# Side-chain swaps in a nanobody against a DUF2188 domain-containing protein

Target, a DUF2188 domain-containing protein from Bacilli: MADNKNSDDRNQYFQDRAGTDEANFHVVPNDEEGWAVKKEGEDEPELTTGSKSEAVDKAKEMAKEAGTMAIIHNDEGRIEDQENYRQ

Starting nanobody, numbered sequentially along the chain: QVQLQESGGGLVQAGGSLRLSCAASGNIFSGFDMGWYRQAPGKERELVAGITYRGNPVYADSVKGRFTISRDNAKNTVYLQMNSLKPEDTAVYYCAVEYLLTGSSGPDVDYWGQGTQVTVSS

In silico complex, binder last:
Amino acid sequence: MADNKNSDDRNQYFQDRAGTDEANFHVVPNDEEGWAVKKEGEDEPELTTGSKSEAVDKAKEMAKEAGTMAIIHNDEGRIEDQENYRQ
Amino acid sequence: QVQLQESGGGLVQAGGSLRLSCAASGNIFSGFDMGWYRQAPGKERELVAGITYRGNPVYADSVKGRFTISRDNAKNTVYLQMNSLKPEDTAVYYCAVEYLLTGSSGPDVDYWGQGTQVTVSS
Repeated sequence: MADNKNSDDRNQYFQDRAGTDEANFHVVPNDEEGWAVKKEGEDEPELTTGSKSEAVDKAKEMAKEAGTMAIIHNDEGRIEDQENYRQ
Repeated sequence: QVQLQESGGGLVQAGGSLRLSCAASGNIFSGFDMGWYRQAPGKERELVAGITYRGNPVYADSVKGRFTISRDNAKNTVYLQMNSLKPEDTAVYYCAVEYLLTGSSGPDVDYWGQGTQVTVSS
């Protein structure tokens, strides 16, 4: 796998929103039985719970307050739904 | 559910142009970063061009100056204008939604369509 010099440009292309008030919030599977709310660019989840509906509600609240998006993933990690609060 | 549909591929002579389109379902893609990737036979899939939700593009070195990525959020569509095409541009081109979830080293990518074949003959 080749030299990663072009990856610095791609990394910078995504840094604009990582960890900022432009970052989206994701609902993702957490381990085999739970769900997590994660802010883009951050490793630590905002919330972990056994209830997907609780995670979805929380992600939507956080995204709405930030004016960004809540992005909902299915059990397999694929995007299945979103709610966009950007103006 | 989110779905992407690529179009605009085909057979073209070297030096020619093609415009690829990627239409997304609904009006949900105005907030997503998007990218075009390609895979030639026997090669690994590679980024061709990406565009942030704010419209900031990035290009692979091999296509800079020849390809232009753009987006039309009113139509939920991302375009790849390909000029001065070369035989080495021959590949299946895939549109993808990009997001940053798994860390600091680069985006996660979701491939939703079958891609569109671009074949450049000499």

All structures and outcomes described here were computed, and none was measured experimentally.

## Y53T

With the Y53T swap in CDR2, the binder was predicted to hold the target less strongly. Its Tyr53 had hydrogen-bonded to target Glu22 and Arg86 while resting against the arginine. Threonine only grazed Arg86. It also carries a hydroxyl group, but on a much shorter side chain, so the problem was probably reach.

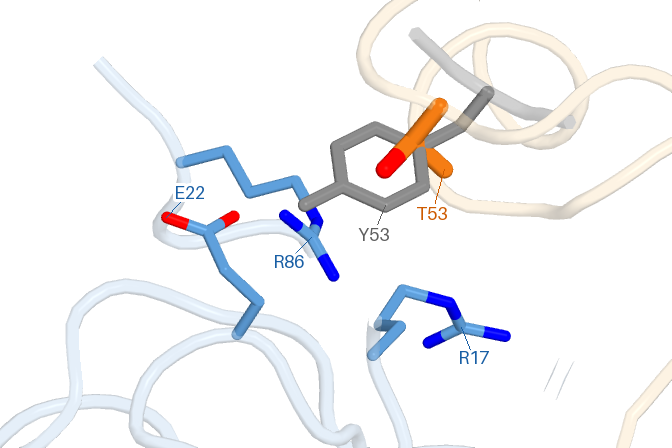
Y53T near target Arg17, Glu22 and Arg86, with the old side chain gray, the new one orange and target residues blue. These views use one predicted model apiece and draw its polar contacts as dashes; the text goes by what most predictions agree on, which may be fewer bonds.

## R54E

Within CDR2, the R54E change left the predicted affinity about the same. Binder Arg54 had formed a salt bridge with target Glu22, whereas glutamate merely brushed target Tyr13. Tolerance of a charge reversal suggested that the bridge added little, as is common for ion pairs exposed to water. The starting design remained the current lead.

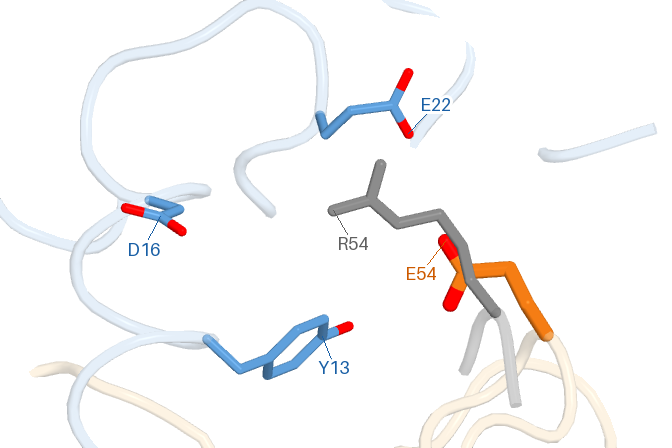
R54E with target Tyr13, Asp16 and Glu22.

## Y99H

The Y99H candidate was expected to bind more weakly than the current lead. In CDR3, Tyr99 had lain against target His26, His73 and Ile79. Histidine is smaller and more polar and may have covered this patch poorly, although the complex was too uncertain to show its contacts.

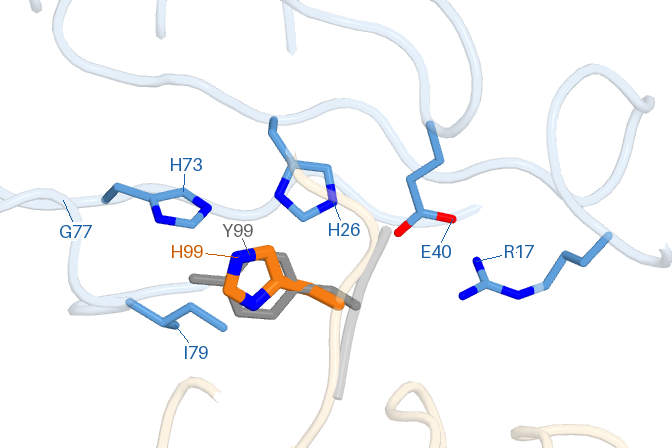
Y99H with target residues including His26, His73 and Ile79.

## Y99G

Editing the same position by Y99G also weakened predicted binding. Glycine made a backbone hydrogen bond to target His26, but the ring's packing was gone and the binder moved, losing contact between its Phe32 and target Gln82, among others. A backbone bond apparently could not replace a substantial side chain.

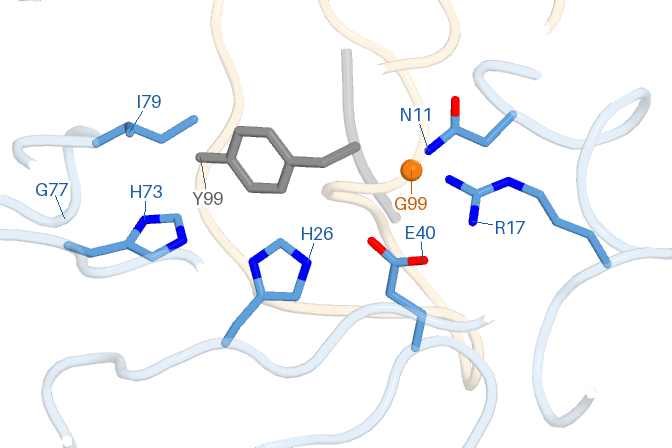
Y99G with target residues including His26, His73 and Ile79.

## I28V+L101P

The I28V+L101P change decreased the modelled affinity. Ile28 in CDR1 had touched target Gln82, and Leu101 in CDR3 had nestled against target His26, Val28 and Lys38. Valine shortens the first side chain, while proline constrains the backbone and removes its amide hydrogen. No reliable binding arrangement emerged, and neither swap could be blamed individually.

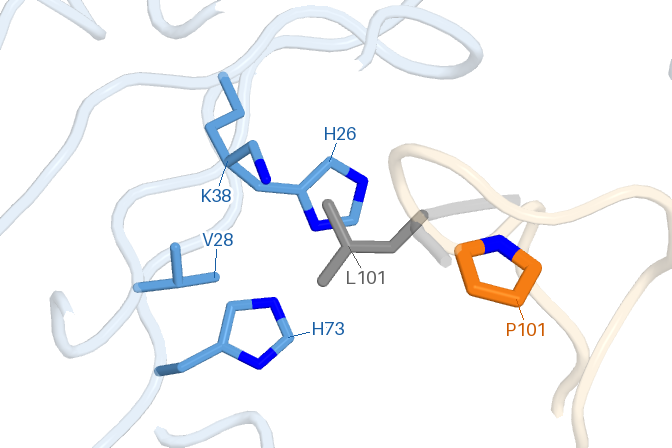
L101P with target His26, Val28, Lys38 and His73.

## F32V

The F32V candidate showed weaker predicted binding than the current lead. Phe32 in CDR1 had spanned target Met69, Ile71, Ile79 and Gln82, a largely hydrophobic patch. Valine scarcely reached Ile79. Since both side chains are nonpolar, the patch seemed to need the size of the ring as well as its hydrophobicity.

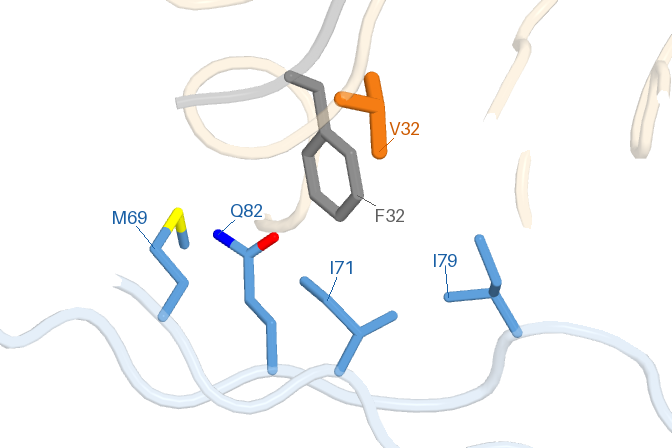
F32V with target Met69, Ile71, Ile79 and Gln82.

## T52V+Y99S

With T52V+Y99S, the binder was predicted to grip the target less firmly. Thr52 in CDR2 had rested against target Tyr13, and valine offered a similar shape without the hydroxyl. Serine at binder position 99 removed the ring that had covered target His26, His73 and Ile79. That loss fitted the earlier results there, but the docking was uncertain and the two effects could not be separated.

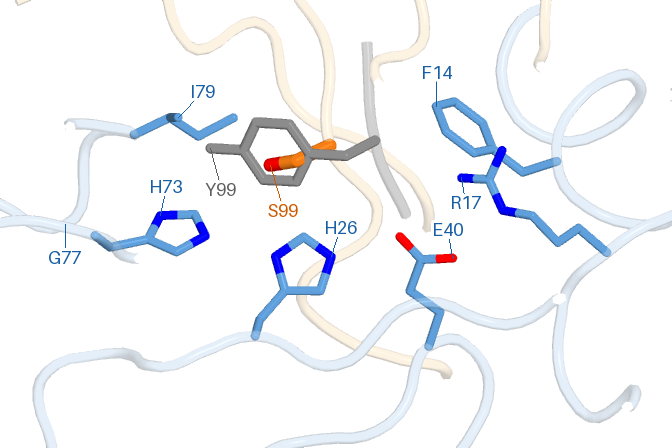
Y99S with target residues including His26, His73 and Ile79.

## L101A

Within CDR3, the L101A change lowered the predicted affinity. Alanine left only a methyl group where leucine had met target His26, Val28 and Lys38, and the binder could no longer be placed with confidence. Because this swap came alone, it suggested that leucine's nonpolar bulk helped seat the loop.

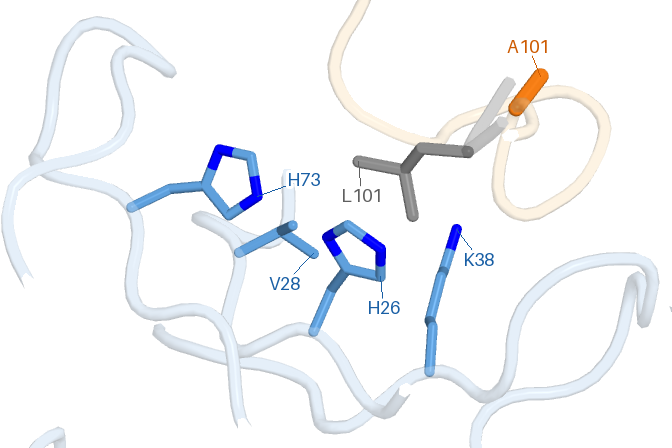
L101A with target His26, Val28, Lys38 and His73.

## D110I

The D110I candidate was expected to bind far more weakly than the current lead. Asp110 in CDR3 had formed a salt bridge with target Arg78, which uncharged isoleucine cannot do. No dependable complex was obtained. The lost charge may have mattered, but the branched side chain could also have disturbed the base of the loop.

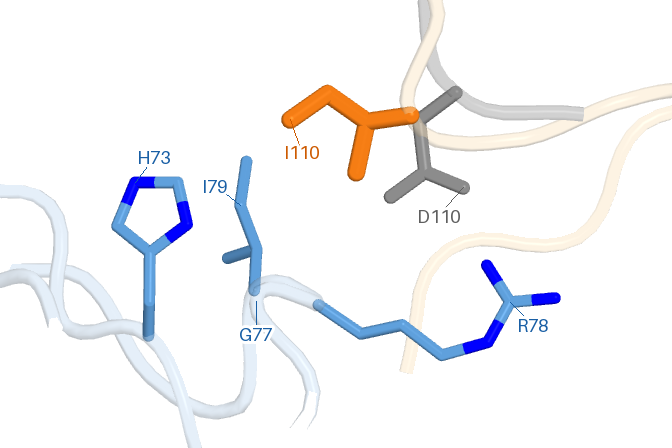
D110I with target His73, Gly77, Arg78 and Ile79.

## S105T

Edited by S105T, the binder was predicted to hold the target about as strongly as before. Ser105 in CDR3 had skimmed target Asn11, and threonine skimmed both Asn11 and Gln15. An extra methyl group at the rim evidently mattered little, and the starting design was still the current lead.

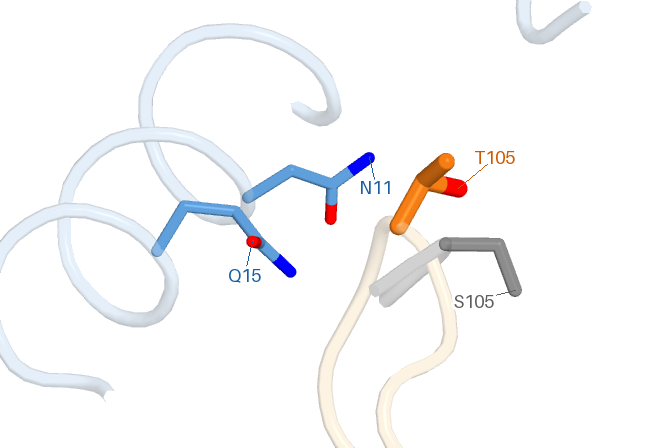
S105T with target Asn11 and Gln15.

## N27I

Within CDR1, the N27I change increased the predicted affinity. Asparagine had made no consistent contact, whereas isoleucine settled against target Gln82. The binder also repositioned: its Gly26 backbone hydrogen-bonded to Gln82, its Ile28 reached target Met69, and its Val2 met target Ile79. Some contacts disappeared, including the bridge from binder Asp110 to target Arg78, so that pairing was not indispensable.

The gain plausibly came from a closer fit along this stretch of the target. This candidate became the current lead.

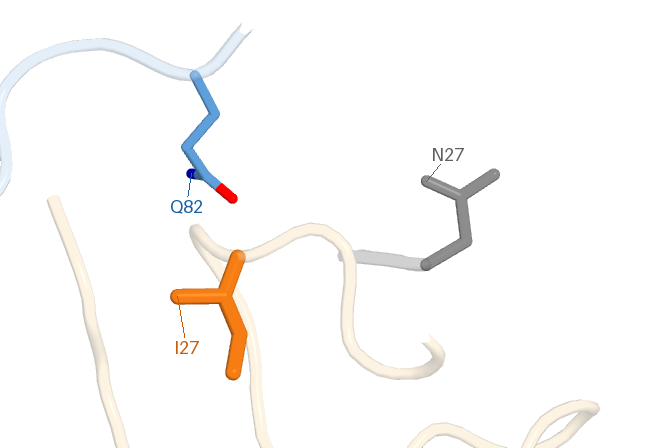
N27I beside target Gln82, with the previous binder superimposed on the new pose.

## L101Y

The L101Y candidate showed weaker predicted binding than the current lead. Leu101 in CDR3 now lay against target His26 and Glu40, and tyrosine extended this contact to Lys38 and Lys39. However, the binder shifted, and its framework Tyr37 and CDR3 Glu98 lost their polar bonds to target Arg10. Since alanine had also fared poorly, the position appeared to suit an intermediate size.

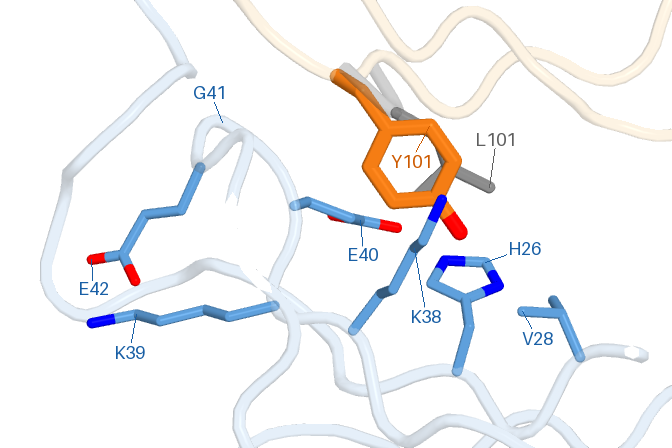
L101Y with target residues including His26, Lys38, Lys39 and Glu40.

## G103R+Y111L

With G103R+Y111L in CDR3, the binder was predicted to attach less strongly. Gly103 had only brushed target Lys38 and Asp43, while arginine leaned on target Gly41 and made a backbone hydrogen bond to Asp43. Tyr111 had covered target Ile79 and hydrogen-bonded to its backbone, but leucine made no lasting contact.

The binder moved, and its Val2, Gly26 and Ile28 lost the contacts gained with N27I. Removing the tyrosine was a plausible cause, though neither swap was tried alone.

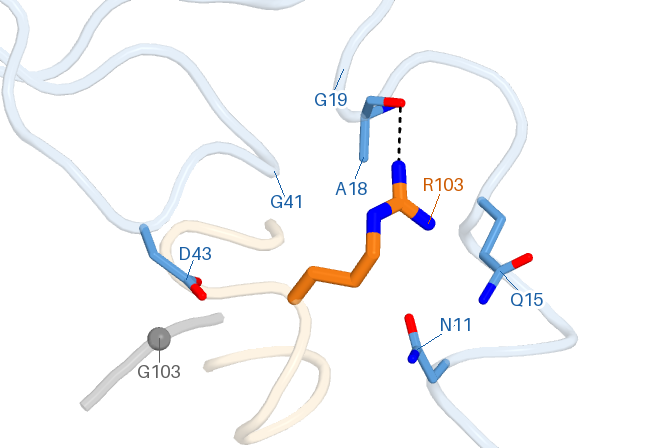
G103R with target residues including Gly41 and Asp43, and the previous binder superimposed on the new pose.

## Y99L+S104R

Within CDR3, the Y99L+S104R change raised the modelled affinity. Tyr99 had been lying against target His26 and His73. Leucine kept the His26 contact and added a backbone hydrogen bond to it, while neighboring binder Leu100 gained contact with target Phe14 and Glu40. Ser104 had lacked a regular partner, and arginine only grazed target Asp3.

Position 99 therefore did not require a ring in this setting, and leucine may have retained the nonpolar bulk that histidine, glycine and serine lacked. The credit could not be divided, and both swaps entered the current lead.

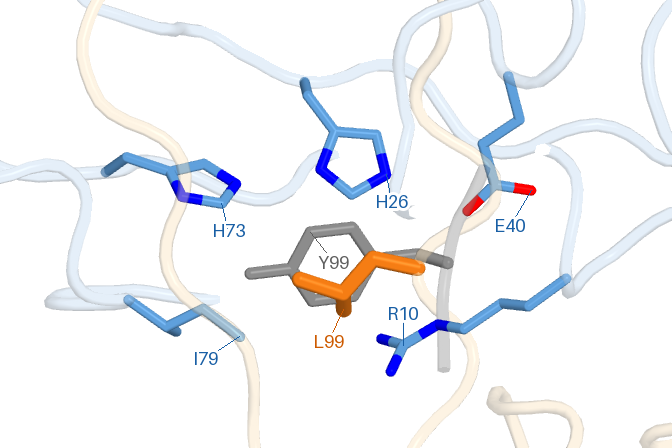
Y99L with target residues including His26, Glu40 and His73.

## Y53R

The Y53R candidate was expected to bind more strongly than the current lead. Tyr53 in CDR2 had contacted target Arg17, Glu22 and Arg86, hydrogen-bonding to the last two. Arginine instead bonded to the Glu22 backbone and formed a salt bridge with target Glu40. Binder Ser30 took over hydrogen bonding to Arg86, although binder Asp33 lost its bridge to Arg17.

Unlike threonine, arginine has a long reach, and its positive charge probably suited these acidic loops. The swap was carried forward.

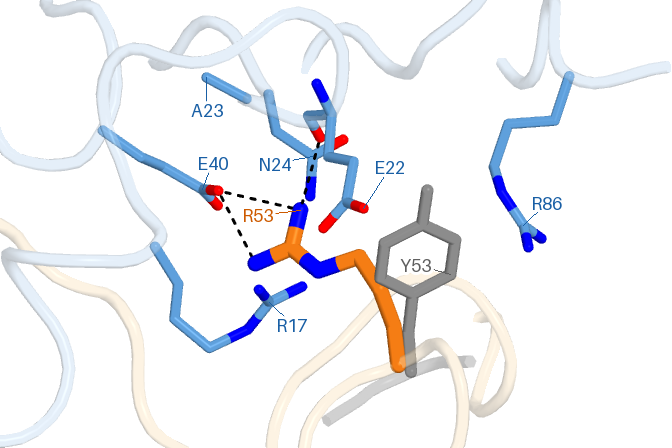
Y53R with target residues including Arg17, Glu22, Glu40 and Arg86.

## G31L+S105N

Editing by G31L+S105N weakened predicted binding. In CDR1, leucine preserved Gly31's backbone hydrogen bond to target Asn24 and added contacts with target Met69 and Arg86. In CDR3, asparagine touched target Asp31 just as Ser105 had. However, binder Ser30 lost its hydrogen bonds to Arg86. Leucine may have crowded its neighbor or restricted the loop, but its effect was not isolated.

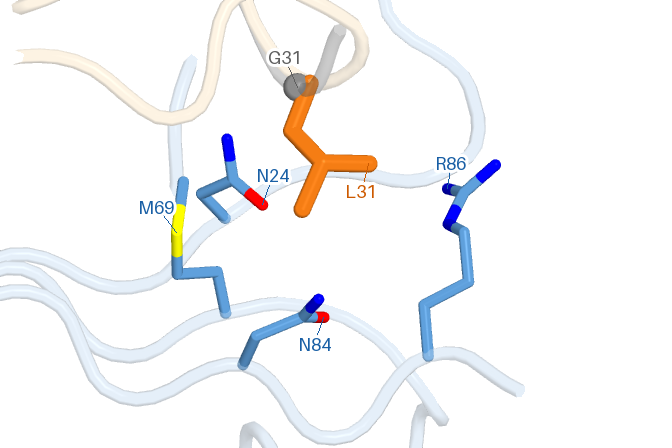
G31L with target Asn24, Met69, Asn84 and Arg86.

## I51V

Within CDR2, the I51V change left the computed affinity essentially unaltered. Isoleucine had made only glancing contact with target Tyr13 and Phe14, and valine still brushed Phe14. Trimming so marginal a side chain apparently cost little, and the current lead stayed as it was.

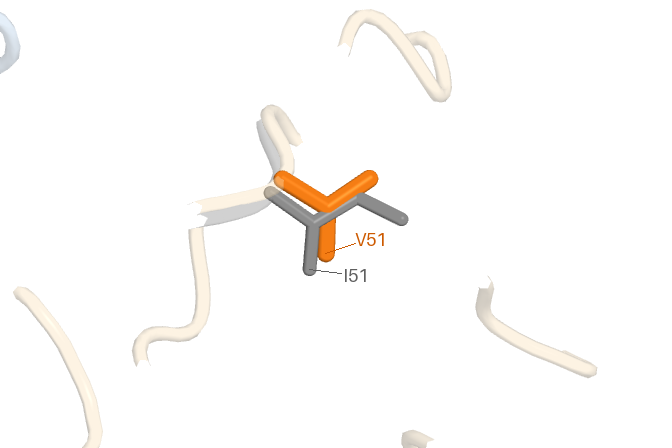
I51V, with no target residue near enough to be drawn.

## I27Y+D110T

The I27Y+D110T candidate showed weaker predicted binding than the current lead. In CDR1, tyrosine scarcely touched target Gln82, against which Ile27 had rested, and the binder's Gly26 backbone bond to Gln82 vanished. In CDR3, Asp110 had by now acquired a hydrogen bond to target Ser7 and a salt bridge with target Arg10. Threonine kept neither, and binder Ser105 and Gly106 also let go of target Asp31. Either swap could have accounted for the decline.

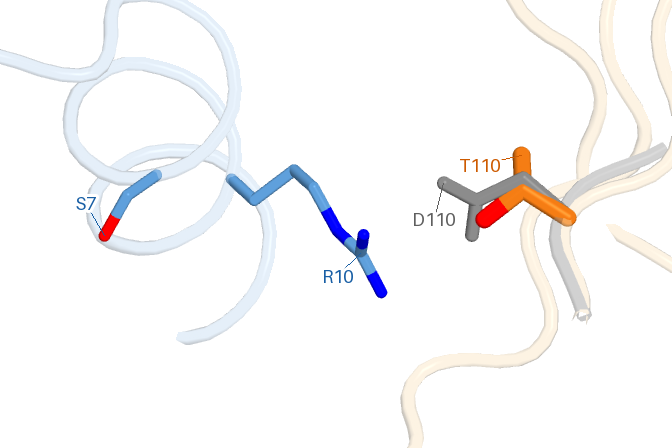
D110T with target Ser7 and Arg10.

## The final design

The best design carried N27I+Y53R+Y99L+S104R. It was predicted to bind far more strongly than the starting nanobody, with a confidently modelled interface.

Final sequence: QVQLQESGGGLVQAGGSLRLSCAASGIIFSGFDMGWYRQAPGKERELVAGITRRGNPVYADSVKGRFTISRDNAKNTVYLQMNSLKPEDTAVYYCAVELLLTGRSGPDVDYWGQGTQVTVSS

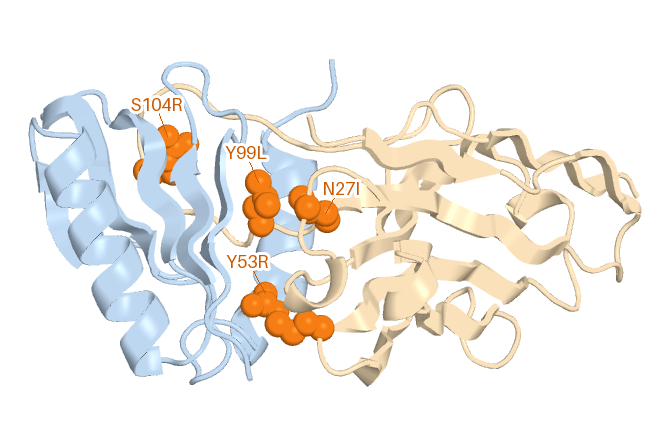
The final complex, with the target pale blue, the binder pale orange and side chains that differ from the start as orange spheres.

## What this target wants from a binder

The predictions favored nonpolar CDR1 side chains along the target's strands: binder Ile27 and Ile28 against target Gln82, and the large Phe32 against target Met69 and Ile71. Binder Tyr111 supported this region by covering target Ile79 and bonding to its backbone. In CDR2, they favored a long, positive side chain at position 53, reaching target Glu22 and Glu40.

In CDR3, the predictions favored leucines at 99 and 101 beside target His26, with Leu100 against target Phe14. Acidic binder residues Glu98 and Asp110 paired with target Arg10. Binder Arg104 ended up against target Val28 and Lys38, although its separate value was untested. R54E, S105T and I51V made little predicted difference.

The predictions argued against small side chains at binder positions 32, 53, 99 and 101, against histidine at 99 or tyrosine at 101, and especially against isoleucine in place of Asp110. They also gave reason to avoid added bulk that gains local contacts at the expense of hydrogen bonds and salt bridges elsewhere.